Engineer: The target is a hydrogenase maturation protease from Actinomycetota.

Target sequence: MNSRQKPKITVLGIGNTLMGDDGVGAAVVRDLSAEIDEPNVTMIVGETAGMGLVKHFRDSDIVIVVDSIATEAEPGTIFRFNPDEAGVLNLRSNNIHGMGVAYLVTNARLTGANPEVIVFGVQVGDVRPRDSELTPPVATAARRVCQLVLDELHSLNV

Starting minibinder: PRIETRPRVTPMPDNELLIEVDALNLDTGAFVRPERQFPADEISPEEVEEVVEELKRNGRAFVAQ

Backbone model:
């Protein structure tokens, strides 16, 4: 059979679900996982950035990251960006053990891989330790990011 | 740094209003699109302009790093 191969896509939600709005990435990806069943799309919740996440950057053509972000913006502000160009150090997943998005991309490239990476960062409001309940503006943003990710997948898979 | 911003205000389904700003650093090529969404009956035209200016500031700061 001679058919056009689809890109291998990972959608990665990062965040600590016990730290309030820091769980927004995990919440988005869990919601999307209930709605997406495509063989070329892998949905990953990475509550801790660990060595197992490098393989997704190495082995995928495209990685879509959903994470919380800390800037001067109002809670619920959504940033869409390429982590090579700006802003990656504002991501809350930037782990002191060096496994944040910047590290993962760099390590994939050292092996010869060059995934396209798209980040959706959601500005947090309240990250005090508690259950994974999001503040109202961040919950609204999470629903919007779900749609933004679906739009990206549609444009990439069509 | 030379940073260009382009705002966009879009009516959405269910009486929502989407406010976006594209921010491009012309010197580095860095790009970001900050956005916020509101129920249309909960935001005045003056408040929309305030959010546009806020998002311009957020975008400029983001791509200047």
């Amino acid at each position: 059979m001679n058919s056009r191969q689809k890109p291998k896509i990972t959608v990665l939600g990062i965040g600590n679900t016990l730290m309030g709005d820091d769980g927004v990435g995990a919440a988005v990806v869990r919601d999307l996982s209930a709605e997406i069943d495509e063989p070329n799309v892998t949905m990953i919740v990475g509550e801790t950035a660990g060595m197992g996440l490098v393989k997704h950057f190495r082995d995928s053509d495209i990685v879509i990251v959903v994470d919380s972000i800390a800037t001067e913006a109002e809670p619920g502000t959504i940033f869409r960006f390429n982590p090579d160009e700006a802003g990656v150090l504002n991501l809350r997943s930037n782990n002191i053990h060096g496994m944040g998005v910047a590290y993962l991309v760099t390590n994939a490239r050292l092996t010869g891989a060059n995934p396209e990476v798209i980040v959706f960062g959601v500005q947090v409001g309240d990250v005090r330790p508690r259950d994974s309940e999001l503040t109202p503006p961040v919950a609204t943003a999470a629903r919007r990011v779900c749609q933004l990710v679906l739009d990206e997948l549609h444009s990439l898979n069509v | 740094p030379r940073i260009e911003t382009r705002p966009r205000v879009t009516p959405m389904p269910d009486n929502e209003l989407l406010i976006e700003v594209d921010a491009l650093n012309l010197d580095t090529g860095a790009f970001v699109r900050p956005e916020r969404q509101f129920p249309a009956d909960e935001i005045s035209p003056e408040e929309v302009e305030e959010v546009v200016e806020e998002l311009k500031r957020n975008g400029r700061a983001f791509v200047a790093q």

Analyst: All structures and outcomes here are computed predictions, with no binding measurements behind them.

Engineer: Take A30N. The binder's A30, on its third strand, rests against the target's E85. Is the mutant predicted to be stronger, weaker or unchanged?

Analyst: Much weaker, as modelled. N30 contacts the target's A86 and hydrogen-bonds to its backbone, but binder contacts with E74, G87 and N90 disappear. The larger, polar side chain may gain its bond by shifting the rest of the interface.

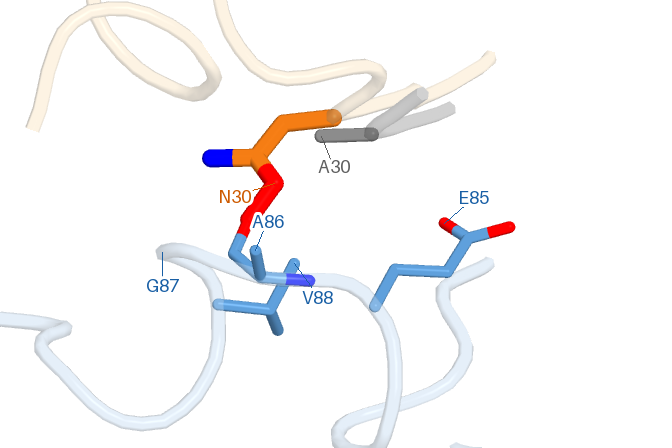
A30N near the target's E85 and A86, with the old side chain gray, the new one orange and target residues blue. Throughout, dashed lines are the polar contacts of just the one model drawn; the text follows the consensus of the predictions, so the two can differ.

Engineer: Suppose we introduce F31Y+E35Y+Q37D on that strand. F31 grazes the target's R80, F81 and E85. E35 contacts I78, shares a backbone hydrogen bond with it and forms a salt bridge with R144, which Q37 only brushes. What is expected of binding?

Analyst: It likely improves, and this mutant becomes the baseline. Y35 keeps the backbone bond and lies against the target's I78, R80 and L148. D37 takes over the salt bridge to R144, which the binder's M12 now touches too, while Y31 merely skims F81. Gaining aromatic packing while keeping a charge pair is a plausible reason, though no single mutation can be credited.

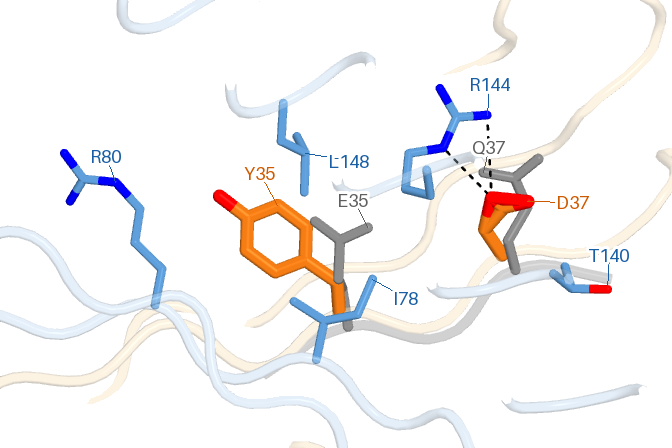
E35Y and Q37D with the target's I78, R80, R144 and L148.

Engineer: Next along the strand, R36 leans on the target's T77. Predicted binding after R36T: up, down or flat?

Analyst: Sharply down, with no reliable bound arrangement predicted. Threonine generally suits strands, but it may be too short to cover T77 as arginine's long stem does.

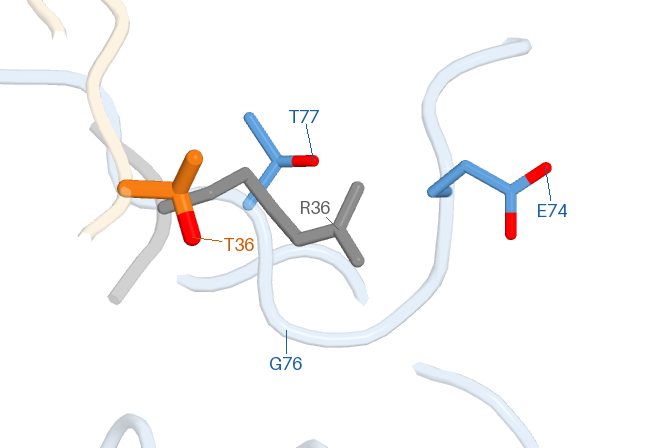
R36T beside the target's E74, G76 and T77.

Engineer: Consider Y35F+D37N+E54D. Y35 covers the target's I78, R80 and L148, and D37 pairs with R144. E54, on the binder's helix, touches the like-charged E74. Is this a stronger binder in the prediction?

Analyst: No, it is predicted to be far weaker. F35 loses R80, N37 offers R144 a hydrogen bond in place of the salt bridge, and the binder's M12 and L18 leave R144. D54 stops packing against E74 yet stays near its charge. Any of these could contribute.

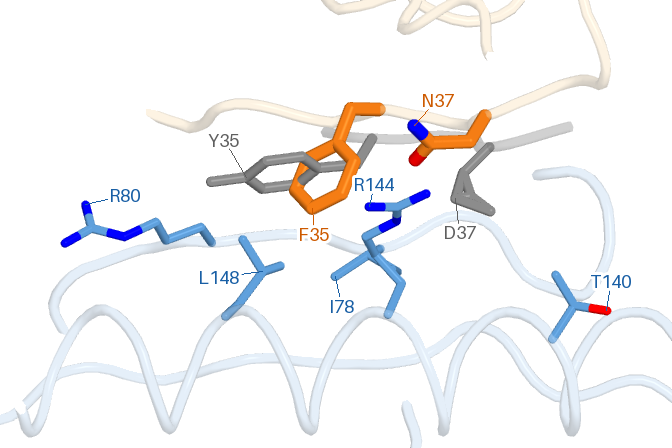
Y35F and D37N with the target's I78, R80, R144 and L148.

Engineer: Y35D replaces the ring lying over the target's I78, R80 and L148. Does the modelled mutant hold on more tightly?

Analyst: Seemingly not; its predicted grip loosens greatly, and no dependable placement emerges. Aspartate is probably too short to replace the ring's packing, and puts a charge beside nonpolar I78.

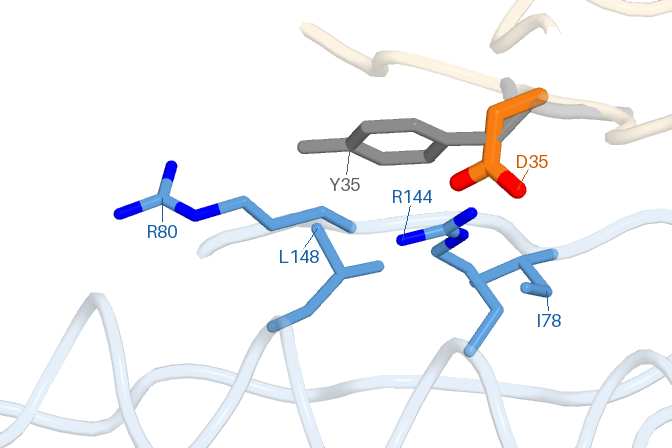
Y35D superimposed on the baseline pose, with the target's I78, R80, R144 and L148.

Engineer: Now Y35L+E54Y+F62V. Y35 has those same partners, E54 adjoins the target's E74, and F62, on the binder's helix, nestles against I69, F79 and F81. What is the predicted verdict?

Analyst: Unfavorable: much weaker predicted binding, and no trustworthy complex. Two aromatic side chains shrink together, which could leave nonpolar target surface uncovered, but their effects cannot be separated from that of E54Y.

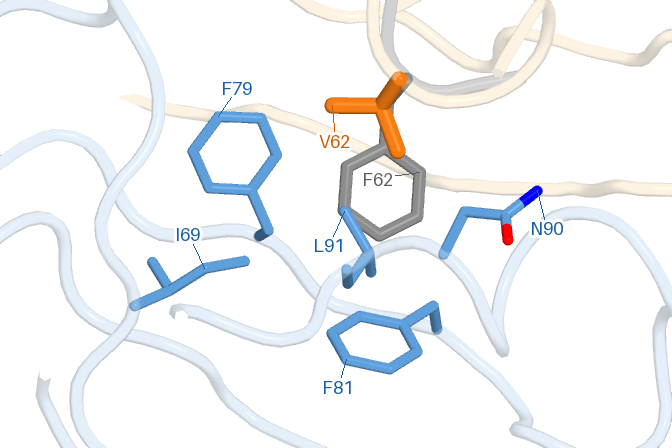
F62V with the target's I69, F79 and F81.

Engineer: Y35Q puts an amide where the ring meets the target's I78, R80 and L148. Which bin does the prediction choose: stronger, weaker or no change?

Analyst: Weaker, by a wide predicted margin. Q35 keeps the backbone bond and contact with I78 but loses R80 and L148, and the binder's M12 and L18 come away from R144. The backbone bond alone seems insufficient, and neutral glutamine offers nothing to replace the lost packing.

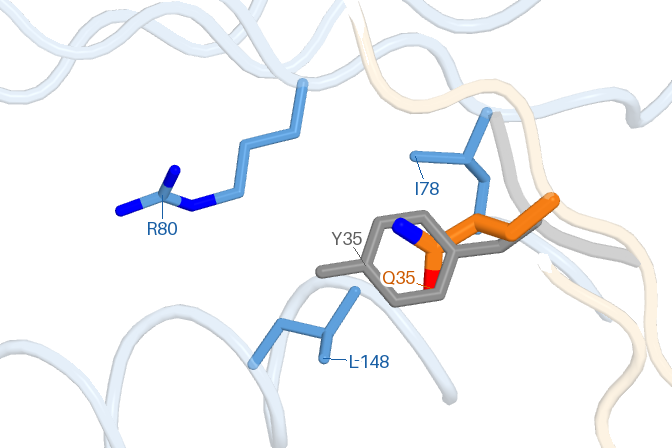
Y35Q with the target's I78, R80 and L148.

Engineer: Suppose R36F replaces the arginine resting on the target's T77. What would happen to predicted binding?

Analyst: Probably little change, so the baseline stays. F36 covers T77 and also touches G76. Together with the threonine result, this suggests that reach and packing surface matter more here than positive charge.

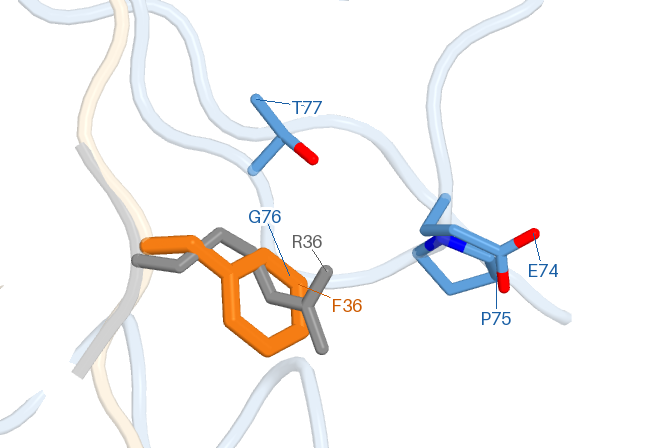
R36F beside the target's G76 and T77.

Engineer: M12, on the binder's first strand, lies against the target's R144. Is computed binding up, down or flat after M12E?

Analyst: Flat in the prediction. E12 forms a salt bridge with R144, while the binder's D37 keeps its own but stops packing against that arginine. The added charge pair may simply offset the lost packing, and the baseline keeps M12.

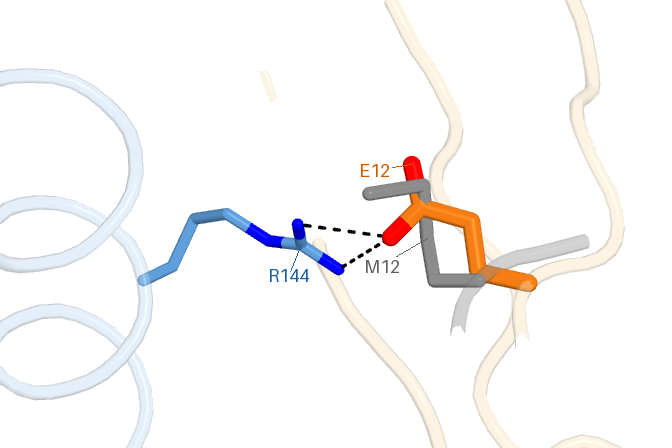
M12E with the target's R144.

Engineer: In R36W+E54D+F62L, the outgoing residues touch the target's T77, its E74, and its I69, F79 and F81, respectively. Is the mutant expected to bind more strongly?

Analyst: No, it is predicted to bind far more weakly, and its position on the target is uncertain. Leucine may not replace the flat ring at 62, or tryptophan may crowd position 36. E54D could also contribute.

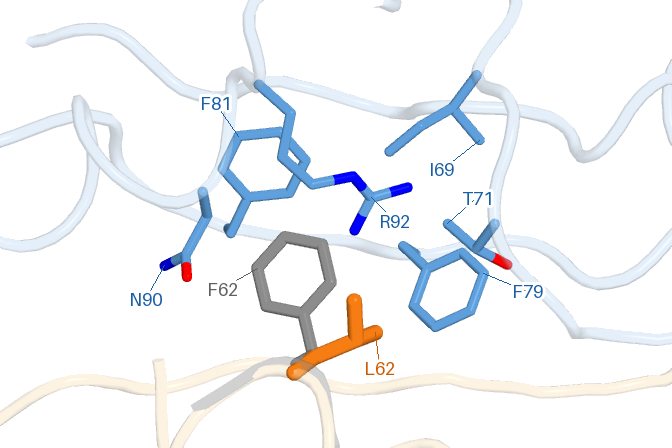
F62L superimposed on the baseline pose, with the target's I69, F79 and F81.

Engineer: N15, on the binder's second strand, has no lasting contact with the target. Does N15G tighten the predicted hold?

Analyst: Seemingly yes; predicted binding improves, and N15G joins the baseline. G15 makes no lasting contact either, but the binder's neighboring loop residue D14 gains a salt bridge to the target's R144. Glycine allows backbone angles that other residues disfavor, which may let the loop turn D14 toward the arginine.

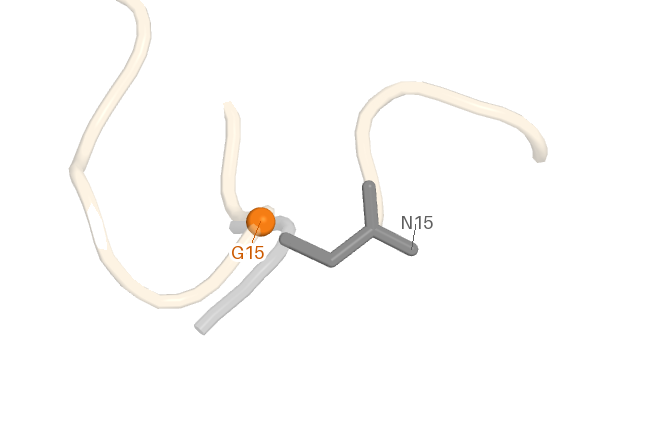
N15G, with no target residue near enough to be drawn.

Engineer: In this baseline, F62 sits against the target's F79, F81 and N94. What is the computed verdict on F62N?

Analyst: Unfavorable: predicted binding falls steeply. N62 loses those partners and touches L91 instead. A small polar amide is probably a poor substitute for a ring among the target's phenylalanines.

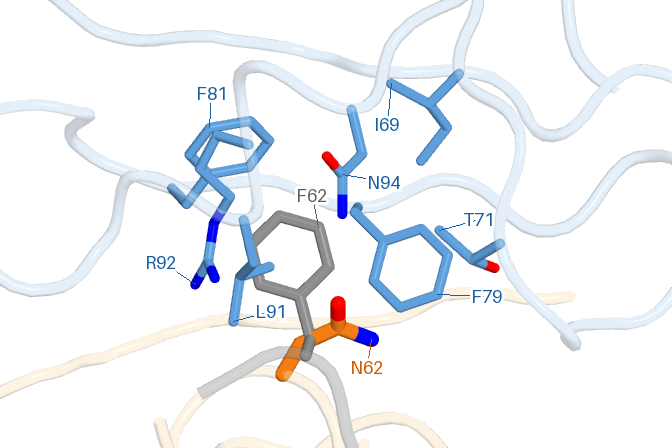
F62N with the target's F79, F81, L91 and N94.

Engineer: P34, in the binder's third strand, contacts the target's F79. Sort P34L by predicted binding: stronger, weaker or no change.

Analyst: Stronger, as modelled, so P34L is carried forward. L34 still meets F79, while the binder's N58 leaves it, and the binder's R33 is no longer close to the like charge of the target's R80. Leucine may fit F79 better, and removing proline may relax the strand and ease that repulsion.

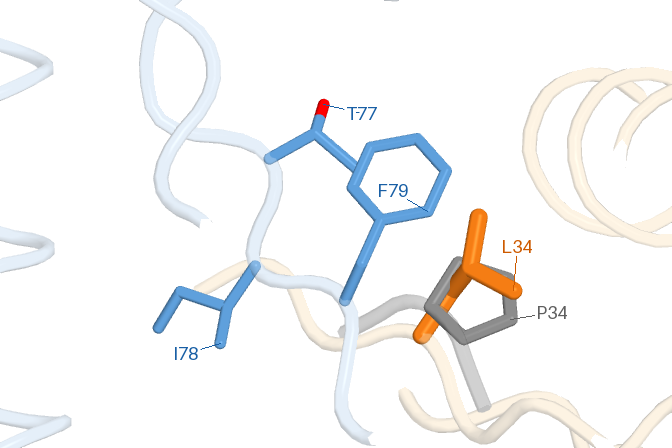
P34L with the target's T77, I78 and F79.

Engineer: The binder's terminal Q65 touches the target's A86 and hydrogen-bonds to its backbone. Suppose it changes, as Q65E. What is the expected effect?

Analyst: Probably little change in predicted binding, and Q65 stays. E65 has no persistent target contact, which suggests that this hydrogen bond at the chain's end contributes little.

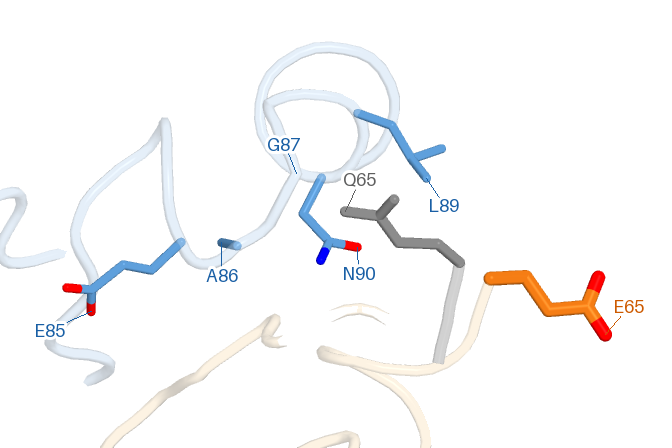
Q65E near the target's E85, A86 and N90.

Engineer: L34P+Y35E+D37Q restores three starting residues. At present L34 meets the target's F79, Y35 covers I78, R80 and L148, and D37 pairs with R144. Up, down or flat in the prediction?

Analyst: Far down in predicted binding. P34 still touches F79, and E35 pairs with R144 but loses R80 and L148. Q37 moves to T140. The binder's M12 and D14 lose R144 and its V32 loses F81, and regained contacts with E74, F79 and E85 apparently do not compensate.

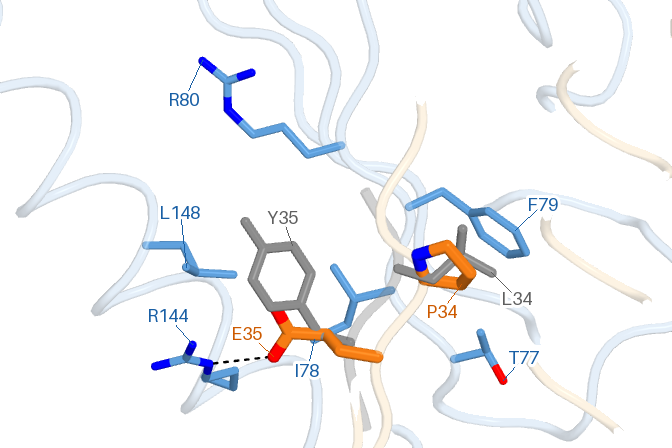
Y35E and L34P with the target's I78, F79, R80, R144 and L148.

Engineer: Take Y35E alone, replacing the ring on the target's I78, R80 and L148. Is that modelled as a stronger binder?

Analyst: No, it is predicted to bind about as well, and the baseline keeps Y35. E35 retains I78 and L148 and forms a salt bridge with R144, while the binder's D14 and D37 lose theirs. Glutamate seems to combine the reach aspartate lacks with the charge glutamine lacks. The triple mutant's drop therefore probably involves L34P, D37Q or both, perhaps in combination with Y35E.

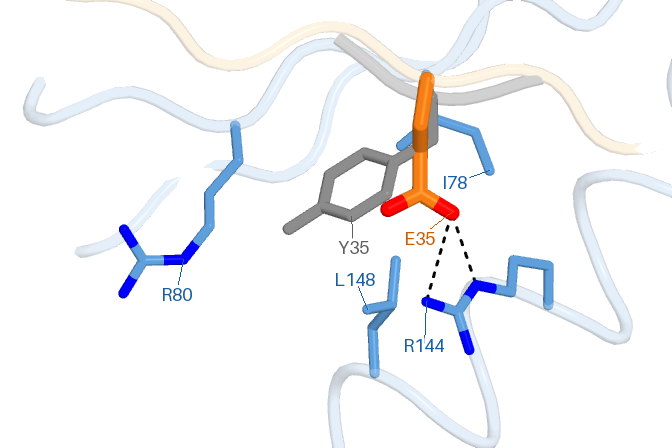
Y35E with the target's I78, R80, R144 and L148.

Engineer: V32, on the binder's third strand, rests on the target's F79 and F81. Does V32I give a firmer predicted grip?

Analyst: Seemingly not; the predicted grip stays similar, so V32 remains. I32 meets the same rings, and the binder's F62 gains contact with V88. The site appears to accept either branched nonpolar side chain.

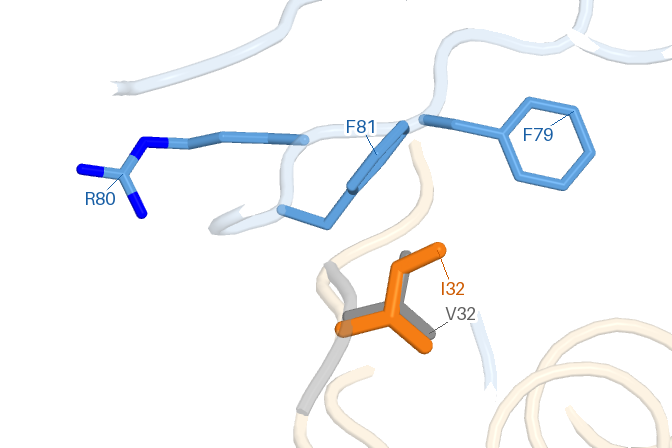
V32I with the target's F79, R80 and F81.

Engineer: Which design comes out best overall?

Analyst: The one carrying N15G+F31Y+P34L+E35Y+Q37D. It is predicted to bind far better than the start, with a confidently modelled interface.

Its sequence: PRIETRPRVTPMPDGELLIEVDALNLDTGAYVRLYRDFPADEISPEEVEEVVEELKRNGRAFVAQ

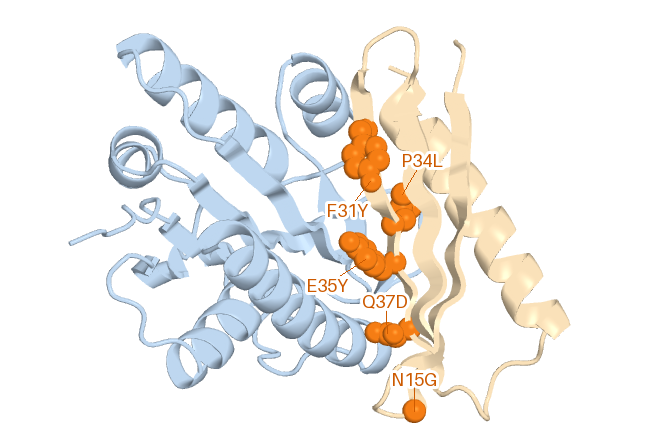
The whole final complex, with the target pale blue, the binder pale orange and side chains that differ from the start as orange spheres.

Engineer: What does this target want from a binder?

Analyst: The predictions favor a binder strand paired with the target's strand, through backbone hydrogen bonds from binder positions 33 and 35 to R80 and I78. They favor nonpolar cover for the target's F79 and F81: valine or isoleucine at 32, leucine over proline at 34, and phenylalanine at 62.

Binder position 35 does best with tyrosine spanning I78, R80 and L148, or glutamate reaching R144. Position 36 seems to need enough side chain to cover T77, as arginine and phenylalanine provide. Around the target's R144, the favored arrangement combines acids at binder positions 14 and 37 with packing from M12 and L18, apparently helped by glycine at 15. A further acid at 12 brings no predicted gain.

The predictions argue against asparagine at 30 or 62, aspartate or glutamine at 35, and threonine at 36. Removing the charge at 37 or using a smaller nonpolar residue at 62 also looks risky, though those changes appear only alongside other mutations.